A binder to this site on a bacterial MIP18 family-like domain-containing protein faces a mixed surface, where acidic and basic side chains lie among small nonpolar ones on helices and loops. It has to cover the nonpolar groups without stranding the charges. All structures and binding effects here are computed, and however plausible, none has been measured.

Target sequence: MELKEKVAQALTQVIDPETSLDVMRMRLVTDLNVTDDGVVSLTFIPSSPVCPLGFQLAISIQEAIKRVEGVKDIKIDVKNFVYAEQVKMALEQNK

Starting nanobody: QVQLAETGGGLVQPGGARTLSCAASESISNFFFMGWYRQAPGKPRELVAEILITGAAYYGDSLKGRFTISRDNAANTVNLQMNNLAPEDTALYYCNAERWKDGREREYWGQGTQVTVSS

Here is the predicted structure of the unmutated complex.
Amino acid sequence: MELKEKVAQALTQVIDPETSLDVMRMRLVTDLNVTDDGVVSLTFIPSSPVCPLGFQLAISIQEAIKRVEGVKDIKIDVKNFVYAEQVKMALEQNK
Amino acid sequence: QVQLAETGGGLVQPGGARTLSCAASESISNFFFMGWYRQAPGKPRELVAEILITGAAYYGDSLKGRFTISRDNAANTVNLQMNNLAPEDTALYYCNAERWKDGREREYWGQGTQVTVSS
């Protein structure tokens, strides 16, 4: 299984508790790119600009990707969220 | 350019079964999502089923477990098995593929294959 498939599989385990759907199906993870040398980049777009789960889901996404063997770096952008900058700060601290 | 080609449509009797197949002009592993949508005359296009690159499958709410989507990497196709067909399943069925490339969402559609369930 290629690294991008392993990352996608890990992301299917991140469930939004309000919908019971995973973040890939909900298209909350967009612009997903995984290089052969292990750099993962993506954009997190919450279901609304004021999603109460925005922080929780962003952290869960990062944690799921961290557990994938072969991942060397994770770059998560956040868009269409009132706390996008605060989430990006939290993600940097949680690396 | 990515091309998607649907096959398997046609006329079927109520209660019958059909398998639709979608062949892609490049590896199906290049797309994070592939799936089937349908559109009956005068109705909006609706999701029938989609399948992630991992093999995880998702279904439209109205299908009641009658349809199964699958990936066949050896044949390079995504297939839709339709069982217990009824007149309300009559529609033009479209294959769809989606990926991210060069920082952009790329979405591709086939021309569609007609499934007609005769009353």
């Amino acid at each position: 299984m290629e690294l991008k498939e392993k990352v996608a599989q890990a992301l299917t385990q991140v469930i939004d508790p309000e919908t019971s759907l995973d973040v890939m199906r909900m298209r909350l993870v967009t612009d997903l790119n995984v290089t052969d040398d292990g750099v993962v980049s993506l954009t997190f777009i919450p279901s609304s600009p004021v999603c109460p789960l925005g922080f929780q889901l962003a952290i869960s996404i990062q944690e799921a990707i961290k557990r994938v063997e072969g991942v060397k770096d994770i770059k998560i952008d956040v868009k269409n969220f009132v706390y996008a900058e605060q989430v990006k700060m939290a993600l940097e601290q949680n690396k | 350019q990515v091309q998607l080609a649907e096959t398997g449509g046609g006329l079927v009797q109520p209660g019958g079964a059909r398998t639709l197949s979608c062949a892609a002009s490049e590896s199906i592993s290049n797309f994070f999502f592939m799936g089937w949508y349908r559109q009956a005359p005068g109705k909006p296009r609706e999701l029938v089923a989609e399948i992630l690159i991992t093999g995880a499958a998702y279904y439209g709410d109205s299908l009641k477990g009658r349809f199964t989507i699958s990936r066949d990497n050896a044949a390079n196709t995504v297939n839709l098995q339709m069982n217990n067909l009824a007149p309300e399943d009559t529609a033009l069925y479209y294959c769809n593929a989606e990926r991210w490339k060069d920082g952009r969402e790329r979405e591709y559609w086939g021309q569609g294959t007609q499934v007609t369930v005769s009353s």

Numbering runs sequentially along each chain and follows no antibody scheme. Each trial edits the incumbent, the best nanobody so far, and is compared with it. Residues belong to the nanobody unless assigned to the target.

## Trial 1: I53V and W100F

Ile53 in CDR2 rests against target Glu5, and Trp100 in CDR3 against target Thr30 and Asp31. Placed in the incumbent, I53V and W100F shift predicted binding very unfavorably. No reliable pose emerges. Both edits shrink a contacting side chain, but their effects cannot be separated.

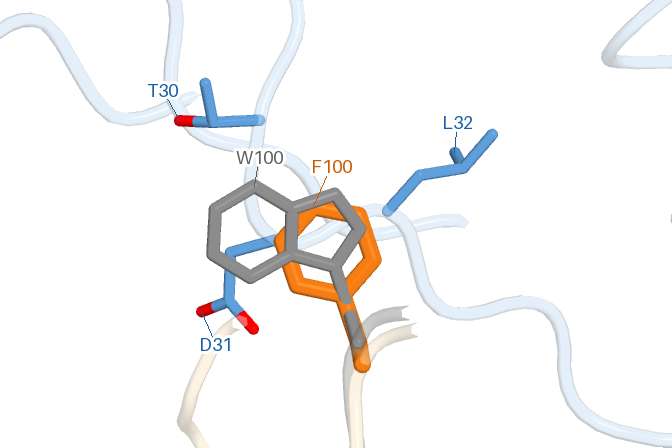
W100F, overlaid on the earlier pose, near target Thr30, Asp31 and Leu32, with the old side chain gray, the new one orange and the target blue. These views use one predicted model apiece and draw its polar contacts as dashes; some don't hold up in repeat predictions, and the text doesn't count them.

## Trial 2: F33Y and E98D

Phe33 in CDR1 lies against target Met24 and Arg27, and Glu98 in CDR3 forms a salt bridge with that arginine. As a result of F33Y and E98D, much predicted affinity is lost. The placement becomes uncertain. The shorter aspartate may fall short of the arginine, or the added hydroxyl may fit poorly.

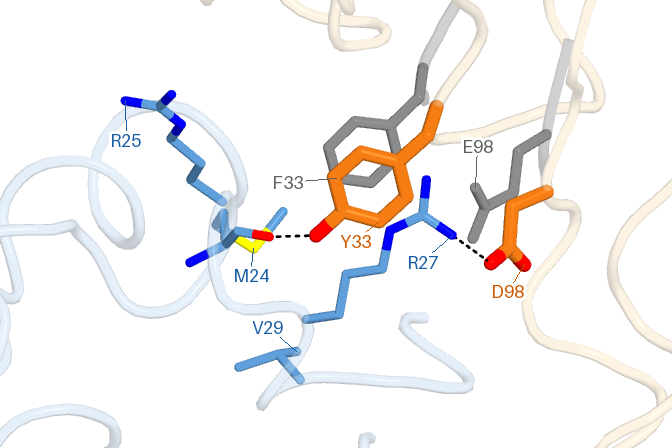
F33Y and E98D with target Met24, Arg25, Arg27 and Val29.

## Trial 3: F33Q and W100I

These edits replace two aromatics: Phe33, on target Met24 and Arg27, and Trp100, on target Thr30 and Asp31. The predicted change in binding is a large decrease. No dependable complex forms, perhaps because neither replacement offers a flat packing face.

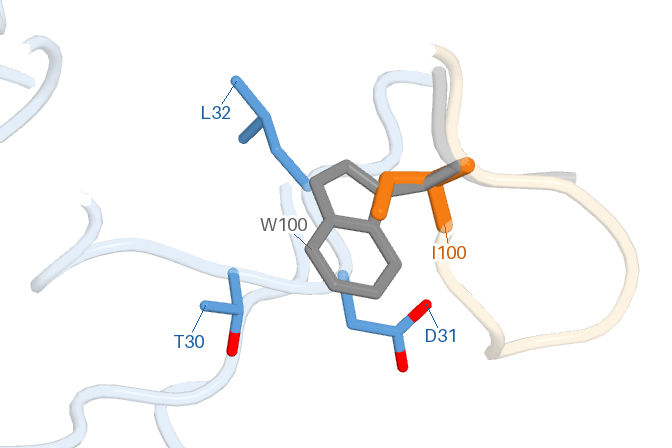
W100I, overlaid on the earlier pose, near target Thr30, Asp31 and Leu32.

## Trial 4: I53A and A56V

In CDR2, Ile53 meets target Glu5, while Ala56 has no stable partner. I53A with A56V greatly weakens predicted binding. The pose is unresolved. Alanine gives up most of the surface that covered the glutamate's carbon chain, although the valine may share the blame.

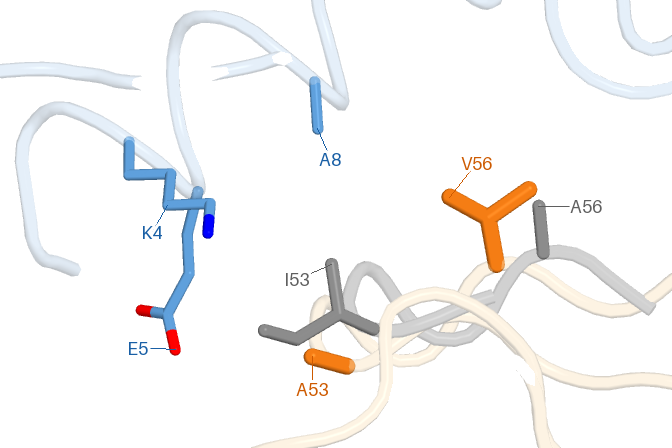
I53A and A56V with target Lys4, Glu5 and Ala8.

## Trial 5: F32Q and G103K

Phe32 in CDR1 covers target Ala8 and Leu32, and Gly103 in CDR3 grazes target Asp31. The modelled effect of F32Q and G103K on binding is strongly negative. No trustworthy pose remains. Glutamine may be too polar for that nonpolar patch, and the loop may need glycine's flexibility.

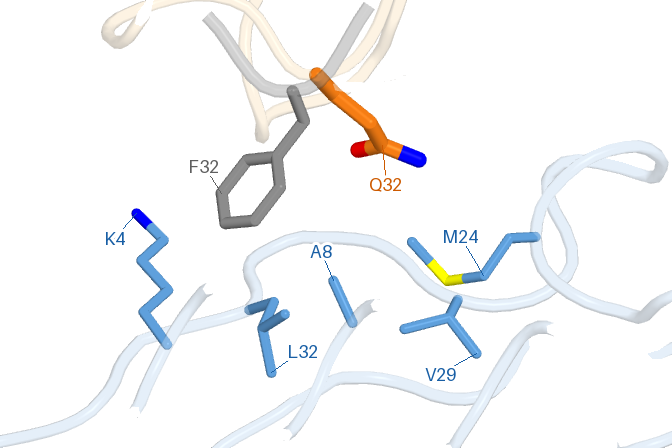
F32Q with target Lys4, Ala8, Met24 and Leu32.

## Trial 6: F32L and F33Y

Phe32 contacts target Ala8 and Leu32, and its neighbor Phe33 contacts target Met24 and Arg27. The F32L and F33Y variant shows far poorer predicted binding. It cannot be placed reliably. Tyr33, shared with trial 2, is the likelier cause, but it is not isolated.

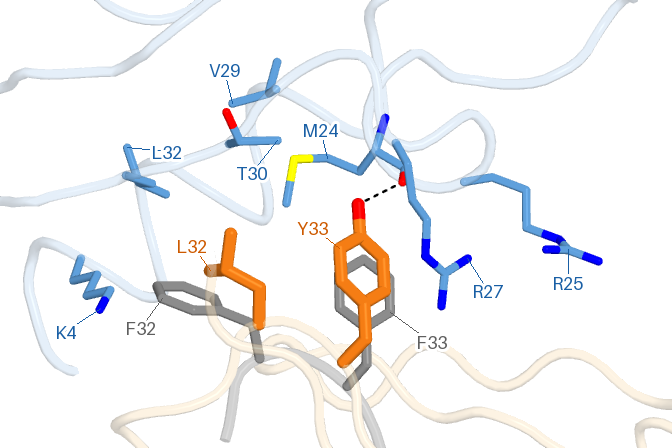
F32L and F33Y with target Lys4, Met24, Arg27 and Leu32.

## Trial 7: T54S and D102T

Thr54 in CDR2 sits on target Ala8 and Gln9, while Asp102 in CDR3 holds no lasting contact. Placed in the incumbent, T54S and D102T shift predicted binding very favorably, and both are carried forward.

Ser54 keeps the packing and adds a hydrogen bond to target Gln9, and Thr102 makes a backbone hydrogen bond with target Asp31. Leu52 gains contact with target Ala8 and Tyr58 with target Asp22. Phe32 leaves target Ala8, and Ser29 loses its backbone hydrogen bond with target Lys4. Removing a negative charge near the target's aspartate plausibly helps, as may the slimmer serine against the helix.

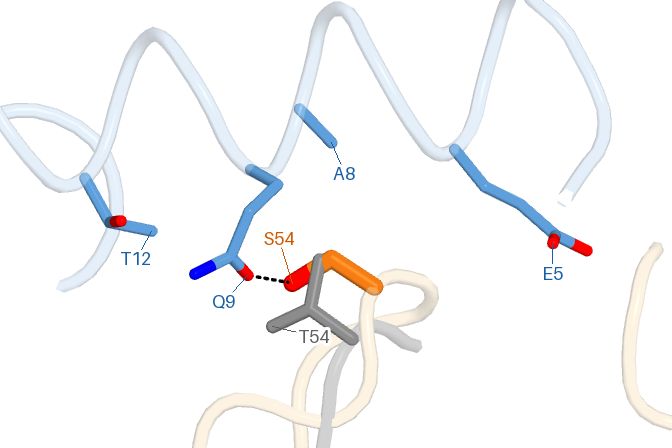
T54S with target Glu5, Ala8, Gln9 and Thr12.

## Trial 8: A56T and W100F

Ala56 brushes target Gln9 and Thr12, and Trp100 now rests on target Thr30. With A56T and W100F, predicted affinity is neither appreciably gained nor lost, so the incumbent stays.

Thr56 reaches target Thr12. Phe100 lies against target Met24 and Leu32 and hydrogen-bonds, backbone to backbone, with target Asp31. Ile53 picks up target Lys4, but Ser54 loses its bond to target Gln9. The gains and losses may cancel.

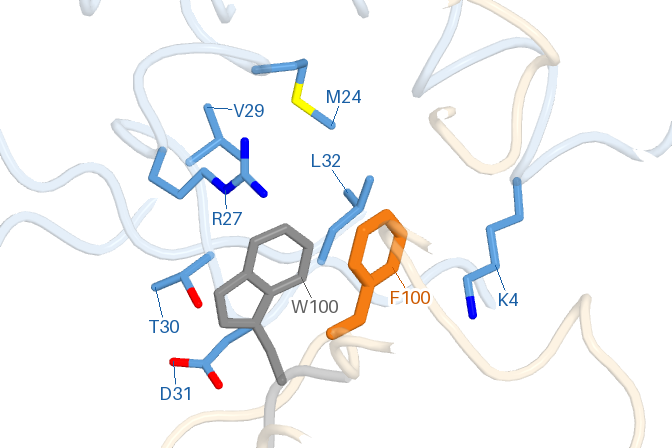
W100F with target Met24, Thr30, Asp31 and Leu32.

## Trial 9: F33Y and S54P

Phe33 lies on target Met24 and Arg27, while Ser54 touches target Ala8 and hydrogen-bonds to target Gln9. For F33Y with S54P, the computed change in binding is a steep decrease. Tyr33 again accompanies an unresolved pose. Proline also removes the serine hydroxyl and may distort CDR2.

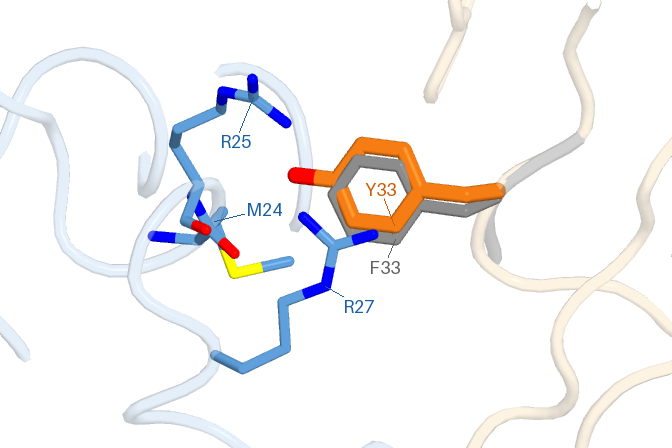
F33Y with target Met24, Arg25 and Arg27.

## Trial 10: E50Y and L52Y

In CDR2, Glu50 forms a salt bridge with target Arg27, and Leu52 contacts target Ala8 and Met24. E50Y with L52Y severely weakens predicted binding. No credible pose is found. The edits remove a countercharge to the arginine and probably crowd the interface with two large rings.

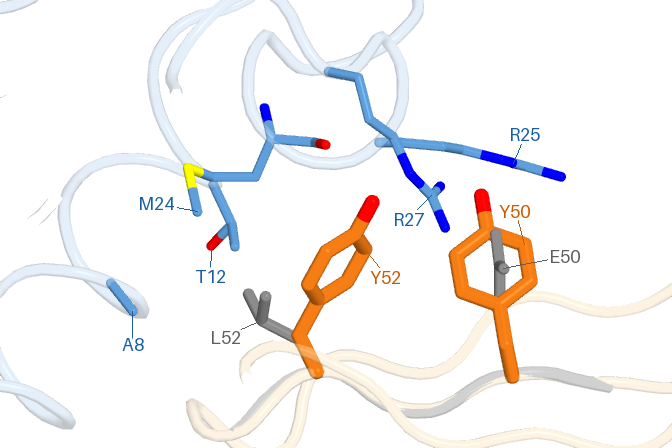
E50Y and L52Y, overlaid on the earlier pose, near target Ala8, Met24 and Arg27.

## Trial 11: I53V and W100Y

Ile53 meets target Glu5, and Trp100 meets target Thr30. The predicted effect of I53V and W100Y on binding is negative. Val53 still touches target Glu5, Tyr100 spans target Met24, Thr30 and Leu32, and Ser29 regains its bond with target Lys4. These contacts do not explain the decline.

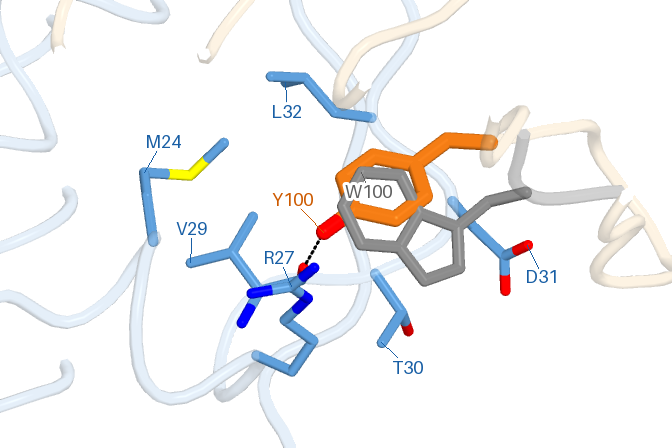
W100Y with target Met24, Thr30 and Leu32.

## Trial 12: L52I and G103P

Leu52 packs against target Ala8 and Met24, and Gly103 now has a backbone hydrogen bond with target Asp31. The L52I and G103P variant shows poorer modelled binding.

Ile52 only skims target Ala8, Thr12 and Met24, and Pro103 has no stable contact, although Ile53 gains target Lys4 and Ala8. Isoleucine's earlier branch probably loosens the fit, and proline has no backbone NH to donate.

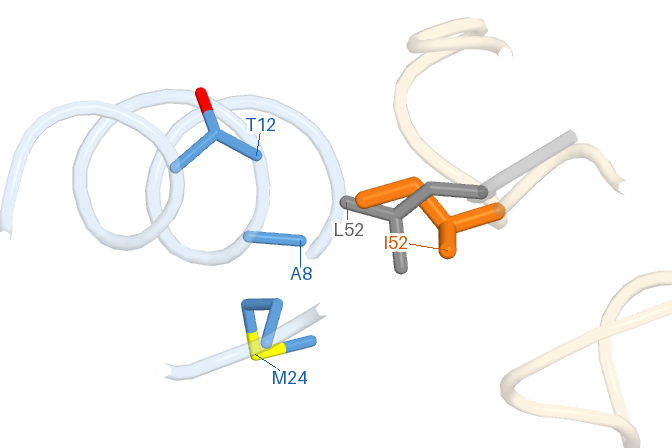
L52I with target Ala8, Thr12 and Met24.

## Trial 13: I53L and G103R

Ile53 rests on target Glu5, and Gly103 bonds through its backbone with target Asp31. Placed in the incumbent, I53L and G103R shift predicted binding sharply for the worse. The pose is indeterminate. As in trial 5, a positive charge near the aspartate brings no evident benefit, suggesting that backbone shape matters more at position 103.

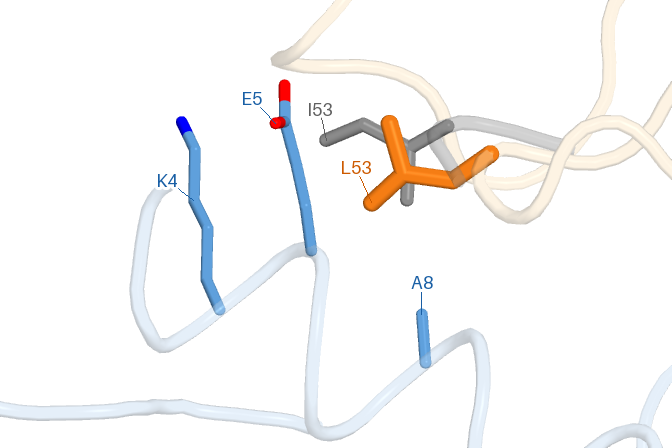
I53L with target Lys4, Glu5 and Ala8.

## Trial 14: Y58I and T102Y

Tyr58 in CDR2 lies against target Asp22 and Arg25 and hydrogen-bonds to the aspartate. Thr102 has its backbone bond with target Asp31. As a result of Y58I and T102Y, a great deal of predicted affinity is lost.

Ile58 retains only target Arg25, which also draws in Phe33, Glu50 and Ala56. Tyr102 keeps the backbone bond and reaches target Ile45 and Lys79. The interface appears to shift, and the new contacts may not repay the lost hold on target Asp22.

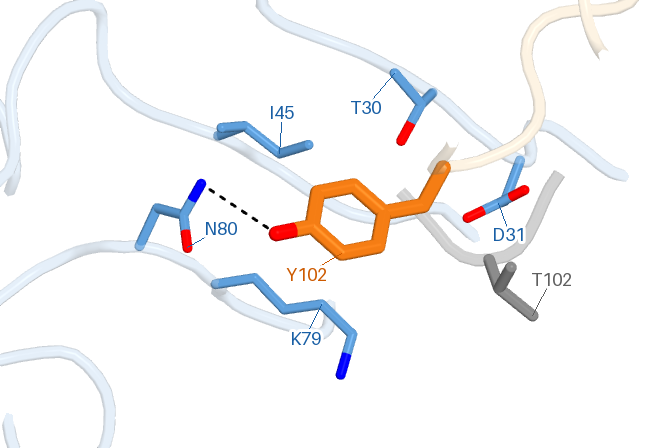
T102Y, with the earlier nanobody overlaid on the new pose, near target Asp31, Ile45 and Lys79.

## Trial 15: F32L and W100F

Phe32 now contacts target Lys4 and Leu32, and Trp100 contacts target Thr30. The predicted change in binding for F32L with W100F is an increase, and both edits enter the incumbent.

The nanobody's Leu32 moves onto target Met24. Phe100 takes over target Lys4 and Leu32 and bonds, backbone to backbone, with target Asp31. Neither edit brought a gain in earlier pairings, so they may be complementary, with the smaller leucine making room for the ring.

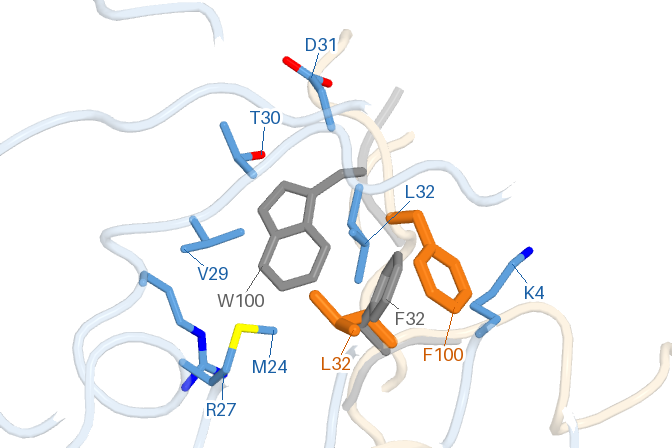
F32L and W100F with target Lys4, Met24, Asp31 and Leu32.

## Trial 16: S54L and T102R

Ser54 sits on target Ala8 and Gln9, bonding to the latter. Thr102 touches target Thr30 and has a backbone bond with target Asp31. S54L with T102R greatly weakens computed binding. No convincing pose results, possibly because both positions have too little room for longer side chains.

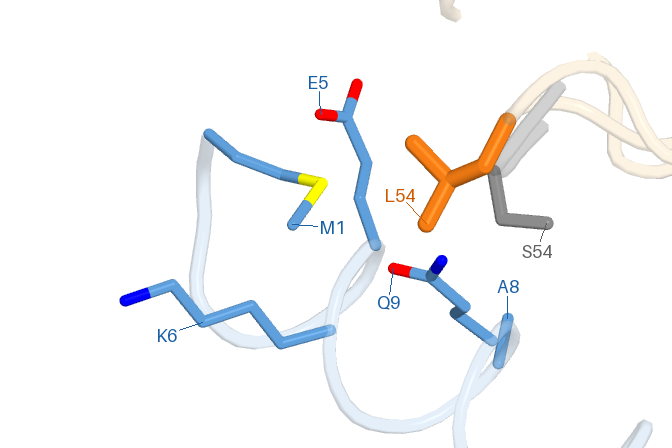
S54L with target Glu5, Ala8 and Gln9.

## Trial 17: A56T and R106Y

Ala56 lightly touches target Gln9 and Thr12, and Arg106 in CDR3 has no persistent contact. The predicted effect of A56T and R106Y on binding is positive, and both are kept.

Thr56 packs against target Thr12, and Ser54 again loses its bond to target Gln9. Phe100 adds a backbone-to-backbone bond with target Leu32, and Thr102 bonds to target Thr30 through backbone and side chain. Tyr106 has no steady contact, so any contribution is probably indirect, perhaps through the shape of CDR3.

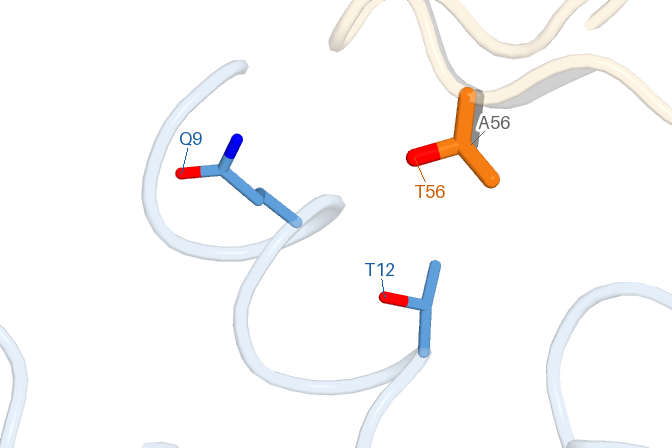
A56T with target Gln9 and Thr12.

## What the predictions favor

The best design carries F32L, T54S, A56T, W100F, D102T and R106Y. Its interface is modelled with confidence, and its predicted binding far exceeds that of the starting nanobody.

Final nanobody: QVQLAETGGGLVQPGGARTLSCAASESISNFLFMGWYRQAPGKPRELVAEILISGTAYYGDSLKGRFTISRDNAANTVNLQMNNLAPEDTALYYCNAERFKTGREYEYWGQGTQVTVSS

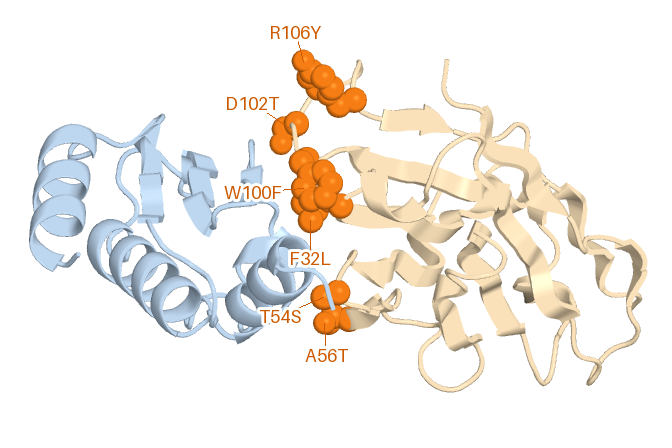
The final complex, with the target pale blue, the nanobody pale orange and the changed side chains as orange spheres.

Because edits come in pairs, preferences at single positions are inferences. The predictions favor two carboxylates, Glu50 and Glu98, around target Arg27, with Phe33 packed against it. Tyr58 supplies a ring for target Arg25 and a hydrogen bond for target Asp22. Leucines at nanobody positions 32 and 52 cover target Met24. Along the target helix bearing Glu5, Ala8, Gln9 and Thr12, the preferred residues are Ile53 and the small, polar Ser54 and Thr56.

In CDR3, the predictions favor Phe100, paired with leucine at position 32, to cover target Lys4 and Leu32 and bond with the target backbone. A small, neutral Thr102 suits target Thr30, and position 103 appears best left as glycine. They disfavor replacing Phe33, Ile53 or Tyr58, removing or shortening the glutamates, adding bulk at positions 52, 54 or 102, and placing proline at 54 or 103.